# Nanobody Design Against EEF1A Lysine Methyltransferase 3

Target, EEF1A lysine methyltransferase 3: MASSRPDPEPEPESVFPREVRLFTDSYSESSRFCFCGHELSITQNFGSRLGVAARVWDAALSLCNFFESQNVDFRGKKVIELGAGTGIVGILAALQGGDVTITDLPLVLEQIQENVRANVPSGGRAKVCALSWGMDQHGFPGNYDLVLGADIVYLEPTFPLLLGTLQHLCGPHGTIYLASKMREEHGTESFFQHFLPQHFQLELAQRDEDANVNIYRARHREGRPARHHPSC

Starting nanobody, numbered sequentially along the chain: QVQLVESGGGLVQAGGSLRLSCAASGFTVSEESMYWYRQAPGKEREWVAAIFSRGDSTEYADSVKGRFTISRDNAKNTVYLQMNSLKPEDTAVYYCYVYDDDFYWGQGTQVTVSA

Predicted starting complex, target first:
């Protein structure tokens, strides 16, 4: 069951977040993760500069495990990842044969690029681009087969913008996978109960009770014509 | 061409009320989810209220629940924000927002709540 999770690191006695380290507030750690027969080496650049984008979260690991256990088919698919953080989910999709665009805010892109270079062969199918929801998504085609997000539903002011971004990016036959830790204080439940269903047919694909992570699968509602996106 | 034009802002004393309007053109307000945002000086723009295309259900930010009501008048193609029990903390420029094949924001209307 948990074979896709990283081994308990022989990390020494570091049982605490890095904010209690002496006089450095930032540092890098590399961890190994194994999914779908791939060994990924993911660098996490801890520090206030990247904030929450610096680390691999439970929702990202749950989504990777879900792709492995359900044999989700990435071969020949046009894939975009939103709010990628370290990029681990998008990197896995690329290793599984997807044509992947991995996105986050401009500040995060260097970390993602570092992880792509470490894990995806040169000439590979992973590119890294800035995408700010509600701002510049029209620079991206509206025909993605898969739209991925792990733990990106946690800031209520972004919910309408994220929804509009999903509407723009997801092709008429595309599938959206969103893995989220279900934190009551962030309004995450409301996004899946009240925002996303307004425009998508939604189902709970998996719940991990121990990690408190839900994985939702969403598609455009049947009978609704896809909007034209001439910029693609 | 989609346009959103807000109006109804002004100066009001704490405890007072205002109704903001967002007149829409280029699309039908009943077919899209519509939103109000606000931006106080020196702060990031924050979401205030939503009225959804399906079933006219609504959602509100915690800071305004019970005081603000979003609604729409389909005959006028207009979305409203009724703001009651106003507080100085509600002072901001108020914007309406919609996604309809692209993102559209209005120019905003100023609301100032004096102590």
């Amino acid at each position: 069951m948990a074979s896709s999770r990283p081994d308990p690191e022989p990390e020494p006695e570091s049982v605490f977040p890095r904010e209690v380290r002496l006089f450095t507030d930032s540092y890098s750690e590399s961890s190994r993760f194994c999914f779908c027969g791939h060994e990924l080496s993911i660098t996490q650049n801890f520090g206030s500069r990247l904030g929450v984008a610096a680390r691999v979260w439970d929702a990202a690991l749950s989504l990777c495990n879900f792709f492995e256990s359900q044999n989700v088919d990435f071969r020949g698919k046009k894939v975009i990842e939103l709010g990628a953080g370290t990029g681990i989910v998008g990197i896995l999709a690329a290793l599984q044969g997807g044509d992947v665009t991995i996105t986050d805010l401009p500040l995060v892109l260097e970390q993602i690029q570092e992880n792509v270079r470490a894990n995806v062969p040169s000439g590979g199918r992973a590119k890294v681009c800035a995408l700010s929801w509600g701002m510049d998504q029209h620079g991206f085609p509206g025909n993605y087969d898969l739209v991925l997000g792990a733990d990106i539903v946690y800031l209520e002011p972004t919910f309408p913008l994220l929804l509009g971004t999903l509407q723009h990016l997801c092709g008429p036959h595309g599938t959206i996978y969103l893995a989220s830790k279900m934190r009551e204080e962030h309004g995450t439940e409301s996004f899946f109960q009240h925002f996303l269903p307004q425009h998508f047919q939604l189902e709970l694909a998996q719940r991990d009770e121990d990690a408190n992570v839900n994985i939702y699968r969403a598609r455009h509602r049947e009978g609704r014509p896809a909007r034209h996106h001439p910029s693609c | 061409q989609v346009q959103l034009v807000e109006s109804g802002g002004g100066l009001v004393q704490a405890g007072g009320s205002l109704r903001l309007s967002c007149a829409a053109s280029g699309f039908t307000v009943s077919e899209e989810s519509m939103y109000w945002y606000r931006q106080a000086p020196g702060k990031e723009r924050e979401w205030v209220a939503a009225i959804f295309s399906r079933g006219d259900s609504t959602e509100y930010a915690d800071s305004v629940k019970g005081r603000f009501t979003i609604s729409r008048d389909n005959a006028k193609n207009t979305v409203y924000l009724q703001m009651n029990s106003l507080k100085p903390e509600d002072t901001a420029v108020y914007y309406c927002y919609v996604y309809d094949d692209d993102f559209y924001w209005g120019q905003g209307t100023q609301v100032t709540v004096s102590a």

All structures and outcomes described here are computed predictions; nothing was measured in a laboratory.

## 1. Y35W

The first mutant carried one substitution in CDR1 of the starting design, Y35W. It scored below that design, which therefore stayed the best so far. Y35 had packed against P160 and F195 on the target. W35 kept both neighbors and added the target's L163, but the predicted pose shifted, and binder Y99 lost its hydrogen bond to the backbone of the target's H168. Tryptophan is larger than tyrosine, so the extra bulk may have cost more in fit than the added contact returned.

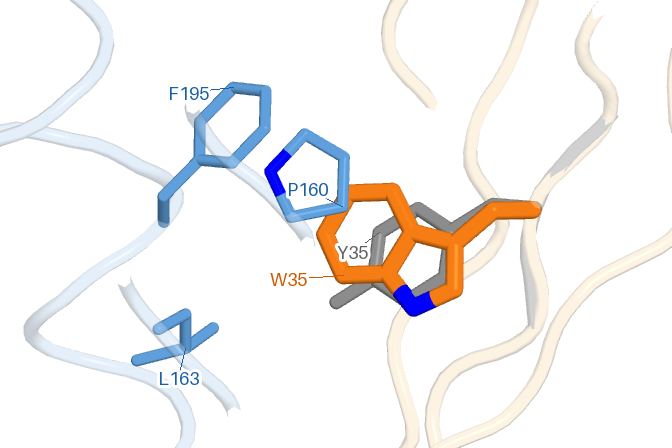
Close-up of Y35W, with the old binder laid onto the new pose: old side chain gray, new one orange, and target residues P160, L163 and F195 blue. In every panel, a dashed line is a polar contact in that particular model; some don't hold up in repeat predictions, and the text doesn't count them.

## 2. E32I and S57N

This mutant paired E32I in CDR1 with S57N in CDR2. It scored above the starting design and became the best design so far. E32 had formed a salt bridge with the target's R227, whereas I32 had no steady target contact. At the other site, S57 had only grazed the target's Q198, and N57 now formed a hydrogen bond with it. Some contacts elsewhere disappeared: Y35 with F195, F52 with H194, and the hydrogen bond from the backbone of R54 to Q198. Asparagine's larger polar side chain plausibly suits the polar Q198, but the two substitutions were never tested apart, so the gain belongs to the pair.

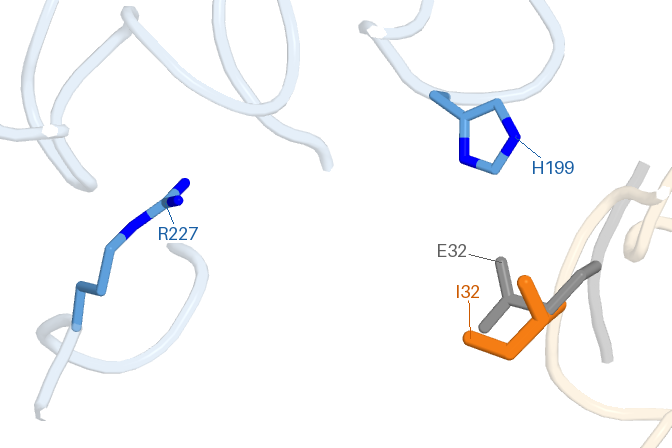
Close-up of E32I, with target residues H199 and R227.

## 3. Y35W and F103T

Here Y35W returned, now on the improved background, together with F103T in CDR3. The mutant scored far below the best design so far, which was kept. F103 had packed against the target's G134, Q137 and G164, while Y35 had rested on P160. With both changed, the prediction gave no pose reliable enough to read new contacts from. Threonine is smaller than phenylalanine and has no aromatic ring, so lost packing at 103 is a reasonable suspicion, though the drop cannot be divided between the two substitutions.

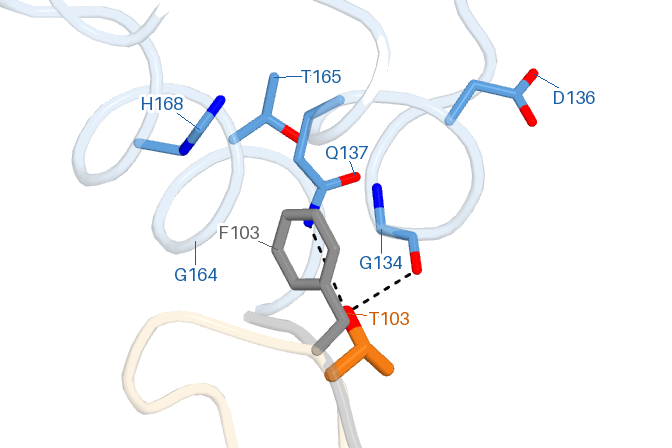
Close-up of F103T, with target residues G134, D136, Q137, G164, T165 and H168.

## 4. S33Y, R54N and Y99Q

Three substitutions came together, one in each CDR: S33Y, R54N and Y99Q. The result was far below the best design so far, and none was carried forward. Before the change, S33 hydrogen-bonded to the target's H199, R54 sat close to the like-charged R221, and Y99 packed against G164, Q167 and H168. The mutant's pose was too uncertain to show what replaced these contacts. Glutamine lacks tyrosine's aromatic surface, which may have weakened the CDR3 packing, but the trio does not reveal which member did the damage.

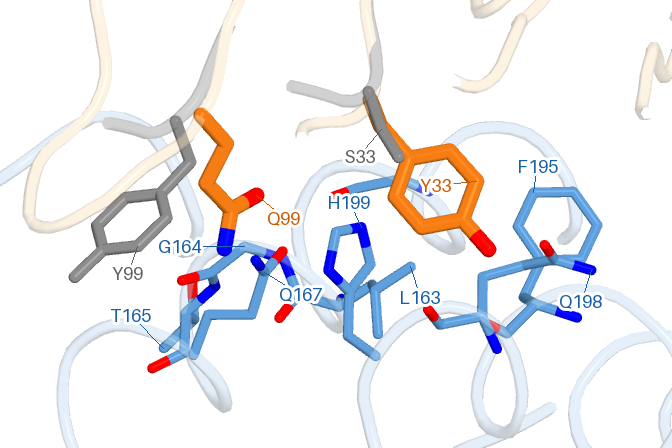
Close-up of Y99Q and S33Y, laid onto the earlier design's pose, with target residues P160, L163, G164, T165, Q167, F195, Q198 and H199.

## 5. R54F and F103A

The next mutant combined R54F in CDR2 with F103A in CDR3. It too scored far below the best design so far, which stood unchanged. R54F removed a positive charge near the target's R221, and F103A cut back the side chain that had packed against G134, Q137 and G164. Once again the model offered no trustworthy pose. Alanine fills much less space than phenylalanine, so a hole at 103 could have contributed, but R54F changed at the same time and its share is unknown.

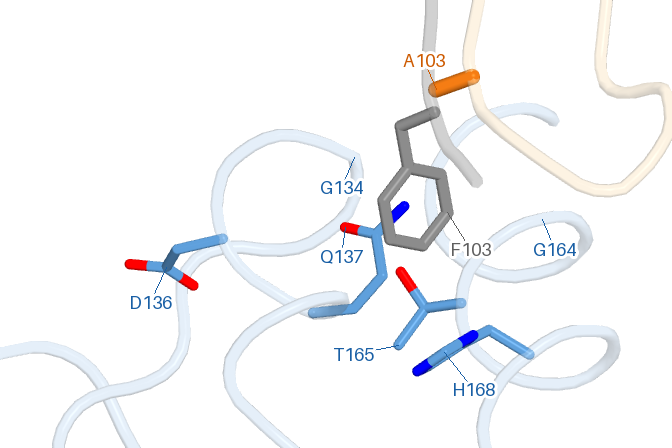
Close-up of F103A, with target residues G134, D136, Q137, G164, T165 and H168.

## 6. S53H and F103M

S53H in CDR2 was joined by F103M in CDR3. This mutant scored below the best design so far, and neither substitution was kept. On paper, position 53 gained: S53 had only brushed the target's H199, while H53 packed against Q198 and H199 and hydrogen-bonded to the backbone of Q198. At 103, methionine still touched G134 and Q137 and reached M135, but it lost G164. Methionine is greasy yet not aromatic, so it may be an incomplete stand-in for phenylalanine here. New contacts at 53 did not rescue the pair.

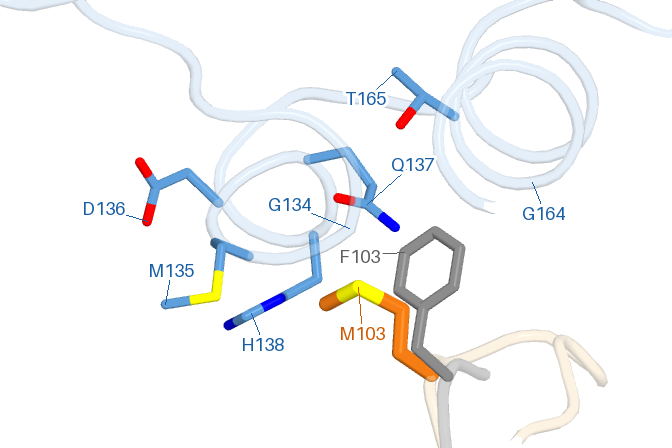
Close-up of F103M, with target residues G134, M135, D136, Q137, H138, G164 and T165.

## 7. S33D

A single CDR1 substitution followed, S33D. It scored above the best design so far and took its place. S33 had already formed a hydrogen bond with the target's H199; D33 kept that bond and also packed against the same histidine. Because histidine can carry a positive charge, aspartate's negative charge probably suits it better than neutral serine. With nothing else changed, the predicted gain can be assigned to this position.

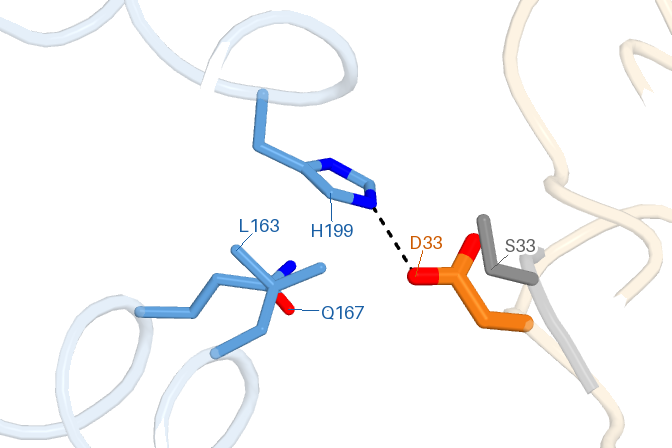
Close-up of S33D, with target residues L163, Q167 and H199.

## 8. R54I

In CDR2, R54I was tested alone. It scored below the best design so far, so R54 remained. Arginine had packed against the target's Q198 despite lying near the like-charged R221. Isoleucine still packed against Q198 and met R224, and binder W47 gained a contact with P157. Removing an apparent charge clash thus did not help. One likely reason is that a greasy side chain is a poor match for such polar and charged neighbors.

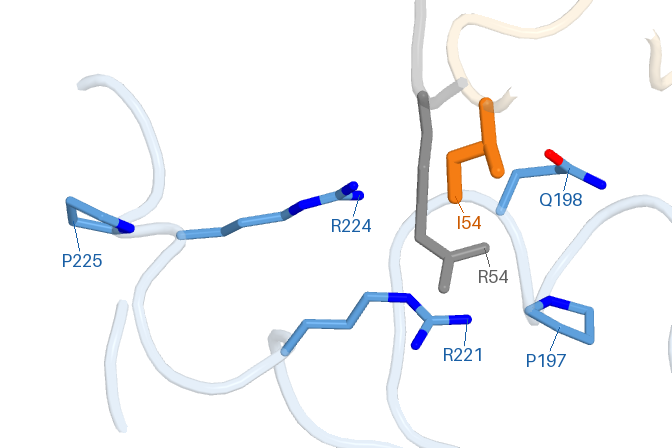
Close-up of R54I, with target residues P197, Q198, R221, R224 and P225.

## 9. I32D, G55E and D102G

This mutant brought together I32D in CDR1, G55E in CDR2 and D102G in CDR3. It scored far above the best design so far, and all three substitutions were carried forward. The local contacts do not explain so large a gain: neither D32 nor E55 held a steady target contact, and G102 merely skimmed the target's H138. I32D did restore a negative charge at the position where E32 had once paired with the target's R227, so longer-range attraction is possible. No member of the trio was tested alone, and the credit stays shared.

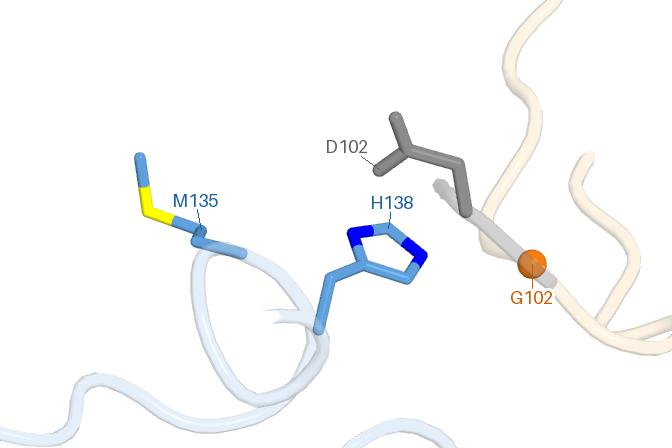
Close-up of D102G, with target residues M135 and H138.

## 10. R54I

R54I was tried again, this time on the new background. It scored below the best design so far, and arginine was retained once more. R54 had packed against the target's Q198 and R221; I54 kept only Q198. As before, losing a long, polar side chain seems to have outweighed any relief from the like charge at R221. The repeat matters because the same substitution, isolated both times, fell short on two backgrounds.

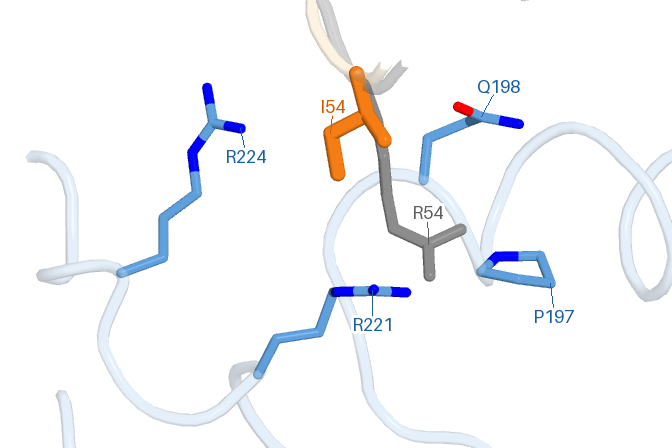
Close-up of R54I, with target residues P197, Q198, R221 and R224.

## 11. F52L, R54I and N57R

Three CDR2 substitutions were combined: F52L, R54I and N57R. The mutant scored far below the best design so far and was dropped. L52 kept Q198 but lost the target's F195. I54 lost R221, though its backbone now hydrogen-bonded to Q198. R57 exchanged N57's hydrogen bond with Q198 for one with H194. The pose also shifted, and E59 lost its own hydrogen bond to H194 while gaining packing on F195. Y37 and W47 picked up L161 and P157, respectively. Leucine cannot offer F195 an aromatic partner, which may be part of the problem, but the three effects are entangled.

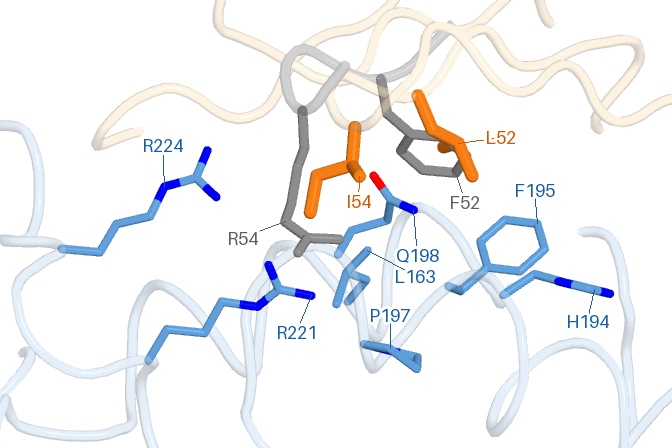
Close-up of R54I and F52L, with target residues L163, H194, F195, P197, Q198, R221 and R224.

## 12. D33P

The next mutant replaced the CDR1 aspartate, D33P. It scored far below the best design so far, which kept D33. Proline still packed against the target's H199 and added Q198, but the hydrogen bond to H199 was gone. The pose shifted as well: N57 lost its hydrogen bond to Q198 and W47 lost F195, despite new packing by Y35 on F195, W47 on P157 and F52 on H194. Proline's side chain has neither charge nor hydrogen-bonding ability, so it probably could not replace what aspartate gave H199.

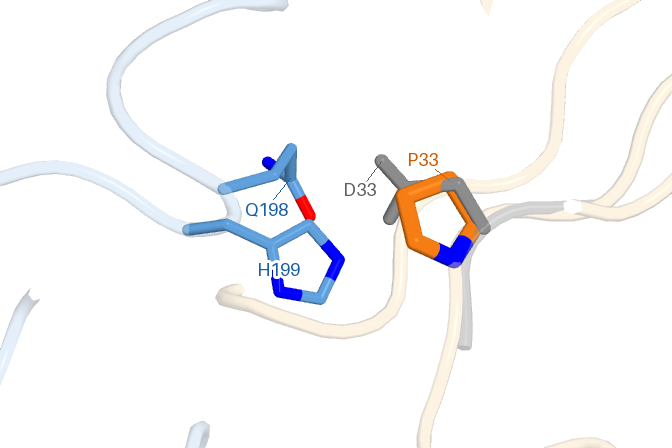
Close-up of D33P, with the old binder laid onto the new pose and target residues Q198 and H199.

## 13. Y97M

One CDR3 substitution was made here, Y97M. It scored above the best design so far and became the new best. Y97 had packed against the target's L161, whereas M97 only skirted P160 and L161. Its neighbors changed more: Y99 gained a hydrogen bond to the backbone of G164 but lost its packing on H168, and F103 added L161. Methionine's slimmer side chain may have let these aromatic neighbors settle better, so a weaker contact at one position need not mean a weaker predicted interface.

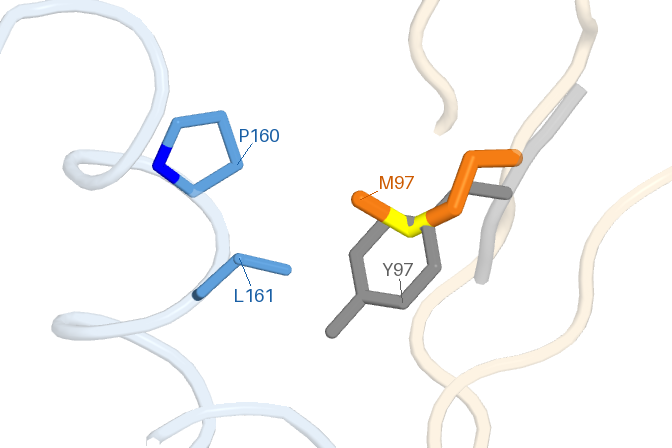
Close-up of Y97M, with target residues P160 and L161.

## 14. F52L, N57R and G102E

F52L and N57R reappeared, now with G102E in CDR3. The mutant scored far below the best design so far, and none of the three was kept. L52 again lost the target's F195, and R57 again traded Q198 for H194. E102 packed against H138, which G102 had scarcely reached. The pose shifted; W47 gained P157 and the backbone of R54 a hydrogen bond to Q198, but E59 lost its hydrogen bond to H194. Arginine at 57 may have competed with E59 for that histidine. R54 was unchanged here, so R54I is not needed for a drop this large.

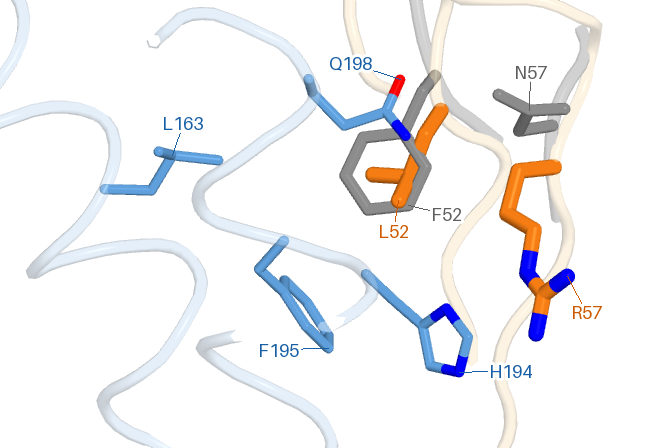
Close-up of F52L and N57R, with target residues L163, H194, F195 and Q198.

## 15. F52V, G102D and F103Y

This mutant joined F52V in CDR2 to G102D and F103Y in CDR3. It scored far below the best design so far, which was left as it was. F52 had packed against the target's F195 and Q198, and F103 against G134, Q137, L161 and G164. No dependable pose emerged to show what the new side chains did. Valine is smaller than phenylalanine and not aromatic, so lost packing at 52 is one plausible cause, but all three changes remain under suspicion.

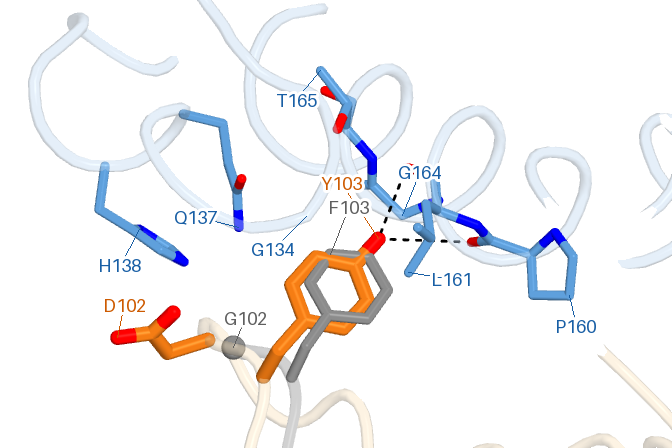
Close-up of F103Y and G102D, with target residues G134, Q137, H138, P160, L161, G164 and T165.

## The final design

The best design overall was the Y97M mutant. It differed from the starting nanobody by E32D, S33D, G55E, S57N, Y97M and D102G, and it scored far above it, with a confidently predicted interface.

Final nanobody: QVQLVESGGGLVQAGGSLRLSCAASGFTVSEDDMYWYRQAPGKEREWVAAIFSREDNTEYADSVKGRFTISRDNAKNTVYLQMNSLKPEDTAVYYCMVYDDGFYWGQGTQVTVSA

In its final model, D32 and D100 both formed salt bridges with the target's R227, although D32 had shown no steady contact when it first appeared.

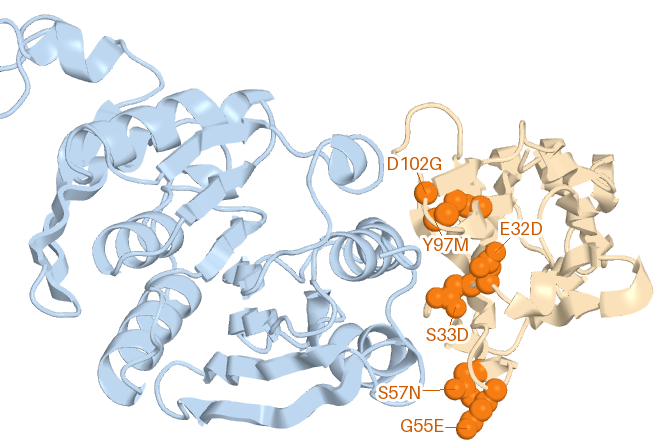
The whole final complex, with the target pale blue, the binder pale orange, and side chains that differ from the start shown as orange spheres.

## What this target wants from a binder

The predictions favor an acid at 33 to meet the target's H199; this is among the clearest lessons, since S33D gained and D33P lost, each alone. They also favor arginine at 54, where isoleucine fell short twice, even though R221 carries the same charge. At 97, methionine was preferred to tyrosine.

Aromatic side chains appear to carry much of the rest. Tyrosine at 35 suits P160, and the larger tryptophan did worse on its own. Phenylalanine at 103 fits the patch around G134, Q137, L161 and G164, and phenylalanine at 52 covers F195 and Q198. Every replacement at 103 or 52 scored lower, but always in company, so these lessons are less certain. The same caution applies to tyrosine at 99.

Asparagine at 57 pairs well with Q198, while arginine there appeared only in losing combinations. An acid at 32 can reach R227, yet isoleucine was tolerated there in a winning pair, so its worth is unsettled. Glutamate at 55 and glycine at 102 arrived in a strong trio without clear contacts to explain them.

What the predictions advise against is trimming the aromatic residues, placing a greasy side chain at 54, or removing the polar group that meets H199. They also warn against counting contacts alone: several losing mutants gained new ones.